The starting design, a minibinder of 82 residues, had no reliably predicted placement on its target, a tetratricopeptide repeat protein from Paramecium. All structures and binding outcomes described here were computed, not measured.

Target sequence: MIGKYNDAIIWADKALTRNSKHVNLLYSKADSLKMLGNYNDAIMWADKALMIDQKHVNSLFTKGDSLRMLRQYHEALKLLEQALNFDPNNVFSLYTKGACLQQLSNYSEAIVYYNKAILINPNFQLSKYQKTECEKQLNKKWWWQK

Starting design: MTLEERREEKKREFKEYQERFGMSEEADAFLQLYDQADDPEIKEIFEDFFEIFKALLEKHPDDPEYVKAFIDRILKFVEEVQ

The two are predicted to dock like this:
């Protein structure tokens, strides 16, 4: 009985290891395509990874960021929210959600997510820069109202 | 040309190209993973990476360390067990 349980555990570990390597390979291809600017292909390969592991945060982020680069901001937000549901402290997903909101002119809300990214990584200069740009837009609105 | 001959030619070209940018160790590690892959679909994905890494080096000719760091990250993700 104990020997049979050990064999099943070893077999299950091998299967989990194979699936993880497969998901990571598919994700890595999606991320590479995103880096090349091939956003539609990046989405296709991120979806292949998500078919194996629907909770794979890096693939959710890669799909969401690729959608943002295609200017599909509402669709990107849906994926980034899923990524943040599974990893609420994912700095890149927080930043990218802020960037989507900024492009939708939701400056106050974008600042909330940029601040969350800065809280987790205080050296995140891009988030600090974009937060300042959002603040400038809010200050322009205040002036025009007067 | 047989499938195996085509694969060996792709591996040699990949290795030679990465060597031009000082990435011989990274190329060797990547090729070990390629050789270990039994699934033809997975081997094809690795072969697609040969072209992707070449394209990244062409896009960033003055920053090969960026591409080296990217290859190293992929190696870690593929080898790690979670």
């Amino acid at each position: 009985m104990i020997g049979k349980y050990n064999d099943a555990i070893i077999w299950a570990d091998k299967a989990l290891t194979r699936n993880s390597k497969h998901v990571n390979l598919l994700y890595s291809k999606a991320d590479s395509l995103k880096m090349l600017g091939n956003y539609n292909d990046a989405i296709m390969w991120a979806d292949k990874a998500l078919m194996i592991d629907q909770k794979h945060v890096n693939s959710l982020f890669t799909k969401g960021d690729s959608l943002r680069m295609l200017r599909q901001y509402h669709e990107a937000l849906k994926l980034l929210e899923q990524a943040l549901n599974f990893d609420p402290n994912n700095v890149f997903s927080l930043y990218t959600k802020g960037a989507c909101l900024q492009q939708l002119s939701n400056y106050s809300e974008a600042i909330v997510y940029y601040n969350k990214a800065i809280l987790i990584n205080p050296n995140f200069q891009l988030s600090k820069y974009q937060k300042t740009e959002c603040e400038k837009q809010l200050n322009k609105k205040w002036w025009w109202q007067k | 040309m047989t499938l195996e001959e085509r694969r060996e030619e792709k591996k040699r070209e990949f290795k030679e190209y990465q060597e031009r940018f000082g990435m011989s160790e990274e190329a060797d590690a990547f090729l070990q993973l390629y050789d270990q892959a039994d699934d033809p679909e997975i081997k094809e994905i690795f072969e697609d990476f040969f072209e992707i890494f070449k394209a990244l080096l062409e896009k960033h000719p003055d920053d090969p360390e960026y591409v080296k760091a990217f290859i190293d990250r992929i190696l870690k993700f593929v080898e790690e067990v979670q």

The first variant, E79K, reversed a charge in binder helix 4, where no contacts could be assigned to Glu79. The modeled complex suggested that the swap did not change binding. The placement remained uncertain, and the starting design stayed the running best.

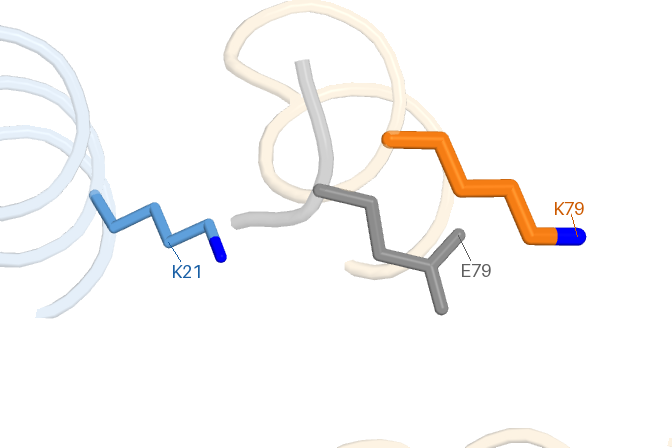
E79K near target Lys21, with the old side chain in gray, the new one in orange and target residues in blue. Each close-up shows one of several predicted models, with close polar atoms joined by dashes; the text counts only contacts that most of the models share.

H60Y replaced a loop histidine whose contacts were equally undefined. The computed outcome was positive for binding, and the swap was kept. The binder now had a credible placement, with Tyr60 resting on target Met35 and hydrogen-bonding to its backbone. The larger ring and its hydroxyl may have supplied an anchor.

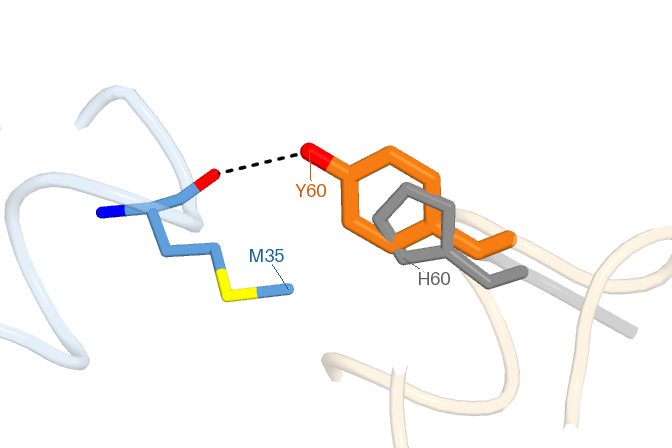
H60Y with target Met35.

I52S altered a helix 3 residue that lay against target Lys29. The prediction was that it greatly weakened binding, and it was dropped. The binder no longer settled convincingly on the target. A small, polar serine probably could not cover the hydrocarbon stem of the lysine as isoleucine had.

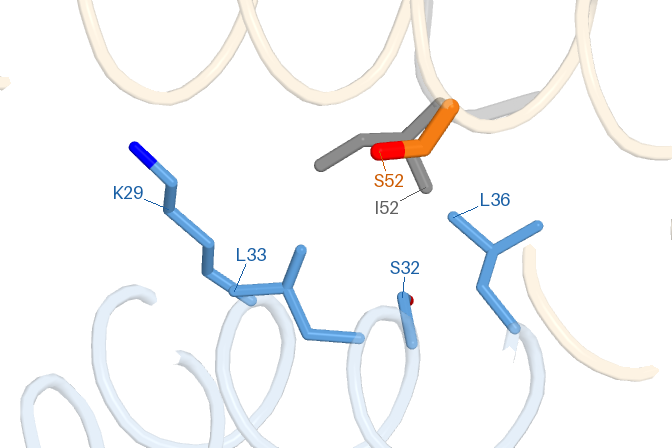
I52S overlaid on the earlier design's pose, with target Lys29, Ser32, Leu33 and Leu36.

L75I changed a helix 4 leucine that made no consistent contact with the target. In the model, it appeared to leave the design better at binding, and it was carried forward. Ile75 also stayed off the target, so the contacts did not explain the gain.

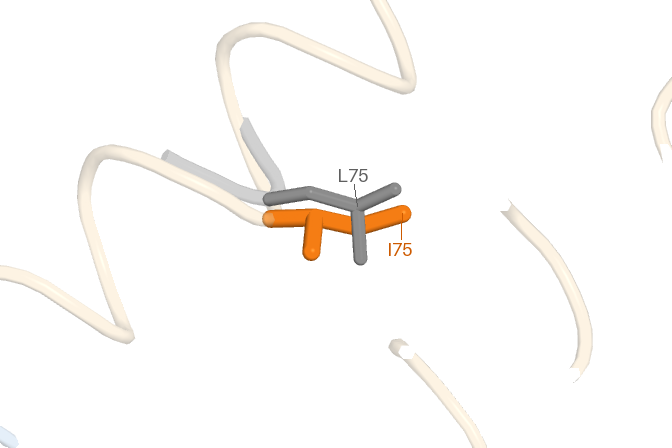
L75I, with no target residue close enough to be drawn.

K59Y replaced a helix 3 lysine that leaned on target Leu36 and hydrogen-bonded to the backbone of Met35 and Leu36. It yielded a predicted binder about equivalent to the running best and was not adopted. Tyr59 still touched Leu36 but lacked the hydrogen bonds, and binder Val81 lost contact with target Lys21. Packing by the ring may have offset these losses.

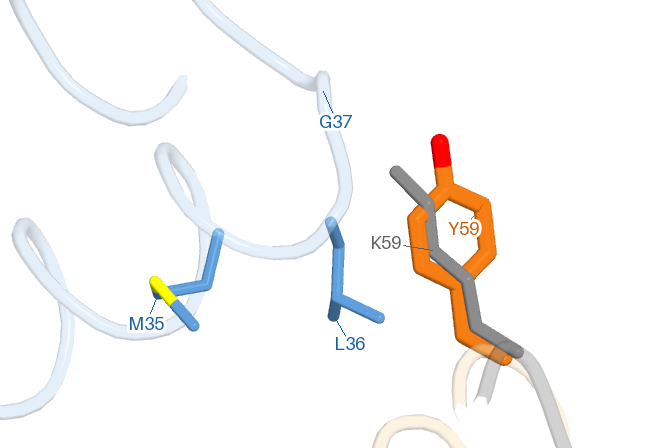
K59Y with target Met35, Leu36 and Gly37.

F49R put a positive charge in helix 3, where Phe49 had covered target Leu25, Ser28 and Lys29. Checked in silico, it looked like a large downgrade and was discarded. No dependable placement remained. Arginine likely suffered from being confined against a leucine and next to the like charge of Lys29.

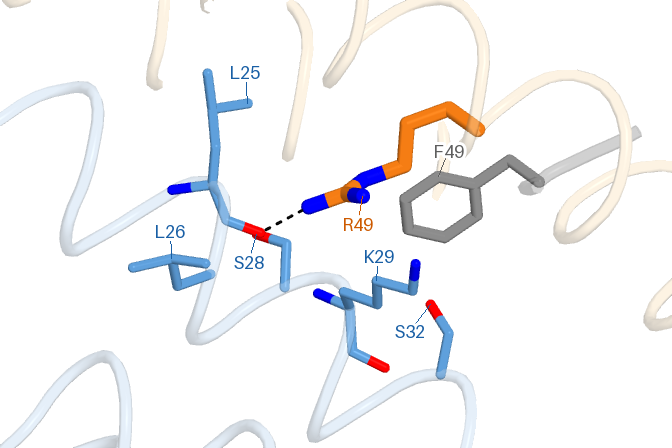
F49R with target Leu25, Leu26, Ser28, Lys29 and Ser32.

F49L exchanged the same phenylalanine, on target Leu25, Ser28 and Lys29, for leucine. The modeled complex suggested tighter binding, and the variant became the running best. Leu49 touched only Lys29, while binder Ile52 now reached target Ser32 and Leu33. Hydrogen bonds were lost from binder Lys59 to the target's Met35 backbone and from the binder's Phe77 backbone to target Asn24. Taken with the arginine result, this suggested that the position needed a nonpolar side chain, and that a smaller one let helix 3 sit closer.

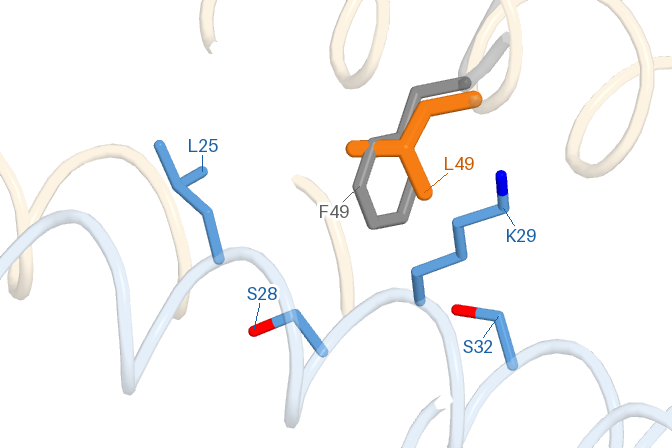
F49L with target Leu25, Ser28, Lys29 and Ser32.

V78L lengthened a helix 4 side chain that only grazed target Lys21. Computed against the running best, the outcome was positive for binding, and the swap was retained. Leu78 lay against target Asn24, Leu25 and Ser28, and binder Val81 gained contact with Asn24. The extra reach probably filled space that valine had left open.

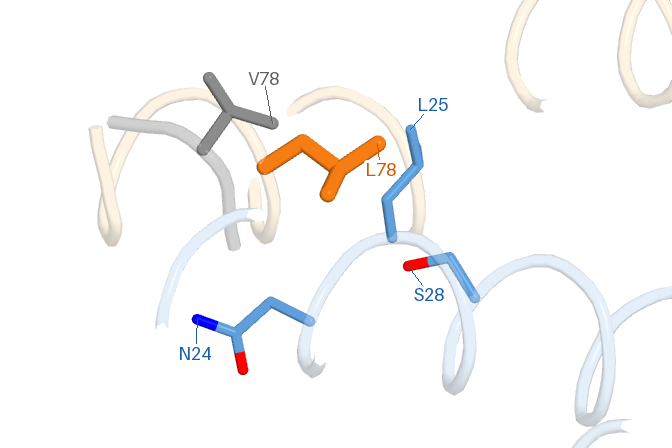
V78L, with the old binder overlaid on the new pose, beside target Asn24, Leu25 and Ser28.

I45L moved the branch point of a helix 3 side chain nestled among target Leu25, Leu26 and Lys29. The variant was expected to bind far more weakly and was set aside. Its position on the target became uncertain. Because the two residues share size and hydrophobicity, the fit here probably depended on shape.

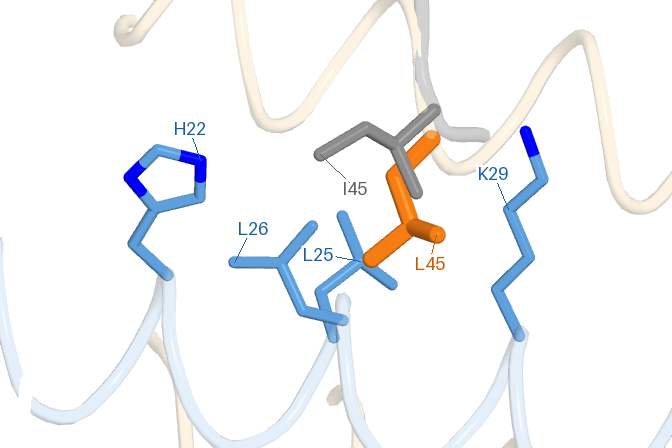
I45L overlaid on the earlier design's pose, with target His22, Leu25, Leu26 and Lys29.

E41D shortened an acidic helix 3 residue that brushed target Arg18 and His22. In the model, the design appeared no better or worse at binding, so Glu41 stayed. Asp41 made no lasting contact, which suggested that the original touch had contributed little.

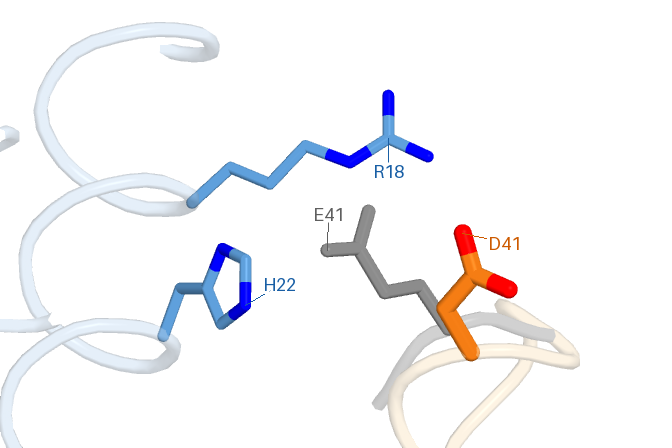
E41D with target Arg18 and His22.

V81S replaced a helix 4 valine that rested on target Asn24. It gave a binder predicted to be about equal to the running best and was not kept. Ser81 only skimmed target Lys21 and Asn24, and a salt bridge between binder Asp39 and target Arg18 disappeared. Neither that bridge nor the valine's packing seemed essential.

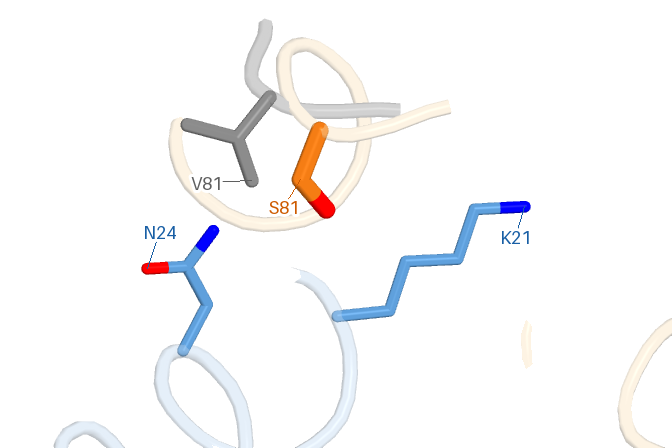
V81S with target Lys21 and Asn24.

F46Y added a hydroxyl to a helix 3 ring that sat on target Leu25. In silico it looked like a wash, and Phe46 remained. Tyr46 touched the same leucine, so the ring presumably did the work in both cases.

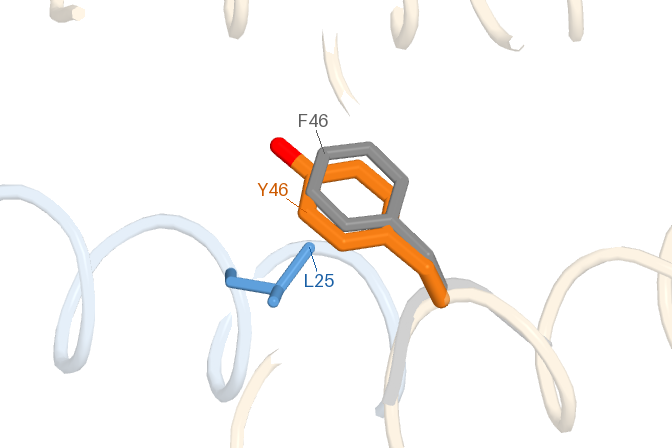
F46Y with target Leu25.

I42G, L56I and K59L were made together in helix 3. Ile42 had touched target Leu25, Leu56 had lain across Met35 and Leu36, and Lys59 had contacted Leu36 and hydrogen-bonded to its backbone. The modeled complex suggested much looser binding, and all three were dropped. The binder lost its defined placement. Glycine removes a side chain and tends to destabilize helices, isoleucine changes the packing shape, and leucine cannot donate a side-chain hydrogen bond, but no single swap could be blamed.

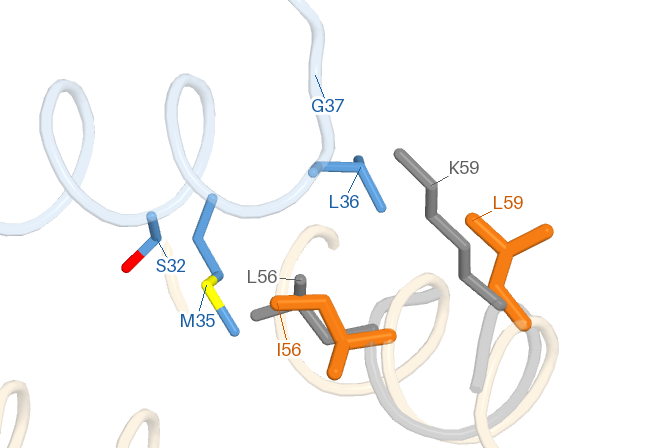
K59L and L56I overlaid on the earlier design's pose, with target Ser32, Met35, Leu36 and Gly37.

D48W replaced a helix 3 aspartate that lay against target Lys29 and formed a salt bridge with it. The computed outcome was strongly negative for binding, and the swap was rejected. Trp48 touched target Lys29 and Trp45, and binder Glu41 gained a hydrogen bond to target His22. However, the salt bridge was gone and binder Ile45 no longer met Lys29. The added aromatic surface apparently could not compensate for leaving the lysine without its charge partner.

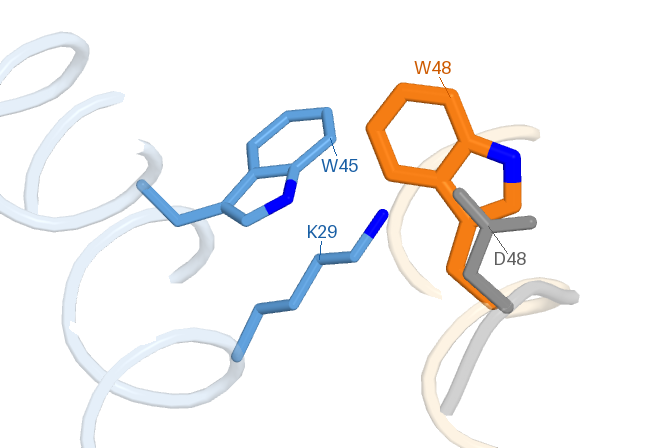
D48W with target Lys29 and Trp45.

D39T removed the charge from a loop aspartate that was salt-bridged to target Arg18. Binding was predicted to be essentially unchanged, and the running best stood. Thr39 had no regular target contact, while a salt bridge appeared between binder Arg73 and target Asp31. The new pair may have compensated, or the Arg18 bridge may have mattered little.

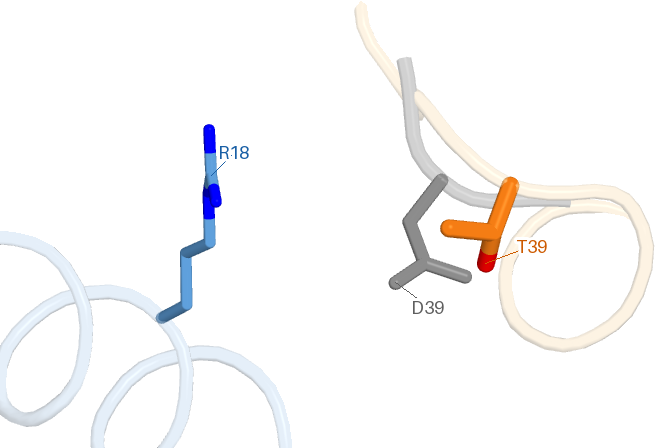
D39T with target Arg18.

F70H, F77L and V81S were combined in helix 4. Phe70 had covered target Asp31, Ser32 and Met35, Phe77 had touched Asn24 and Tyr27, and Val81 had rested on Asn24. In the model, the set appeared to leave the design better at binding, and all three were kept. His70 and Leu77 preserved their predecessors' contacts, and His70 added a hydrogen bond to target Ser32. Ser81 met target Lys21 and hydrogen-bonded to Asn24.

Elsewhere, binder Ile45 traded target Leu26 for Trp45, and binder Leu78 left target Ser28. Binder Tyr60 picked up packing on target Met35, and binder Lys59 regained its hydrogen bond to that residue's backbone. Pairing polar side chains with polar target residues may have helped, but no swap could be credited individually, and V81S alone had made little difference.

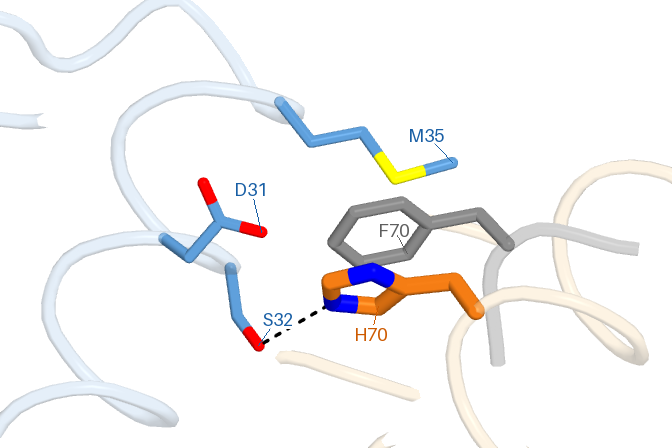
F70H with target Asp31, Ser32 and Met35.

That variant was the best design overall, carrying F49L, H60Y, F70H, L75I, F77L, V78L and V81S. It was predicted to bind far better than the starting design, with a confidently modeled interface.

Final design: MTLEERREEKKREFKEYQERFGMSEEADAFLQLYDQADDPEIKEIFEDLFEIFKALLEKYPDDPEYVKAHIDRIIKLLEESQ

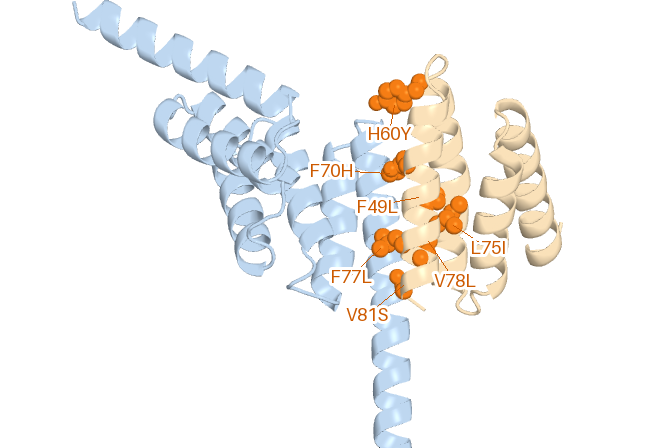
The final complex, with the target in pale blue, the binder in pale orange and side chains that differ from the start as orange spheres.

The predictions favored a binder that laid helices 3 and 4 over the largely helical target surface from Lys21 to Leu36. Target Lys29 was best served by nonpolar packing from binder Ile45, Leu49 and Ile52, with Asp48 pairing its charge. Target Leu25 was covered by binder Ile42, Ile45, Leu78 and an aromatic ring at position 46. At target Met35 and Leu36, the favored arrangement combined packing from binder Ala55, Leu56 and Tyr66 with backbone hydrogen bonds from Lys59 and Tyr60, although tyrosine was tolerated at 59. Along helix 4, binder Ile74 and Leu77 added packing, while His70 and Ser81 offered hydrogen bonds to target Ser32 and Asn24, a benefit seen only for the combined swaps.

The predictions were largely indifferent to the swaps tried at binder positions 39 and 41. They disfavored leucine at 45, tryptophan in place of the acid at 48, arginine at 49, serine at 52, and the joint change at 42, 56 and 59. Above all, they favored closely fitting nonpolar side chains around target Leu25 and Lys29, with a negative charge beside the lysine.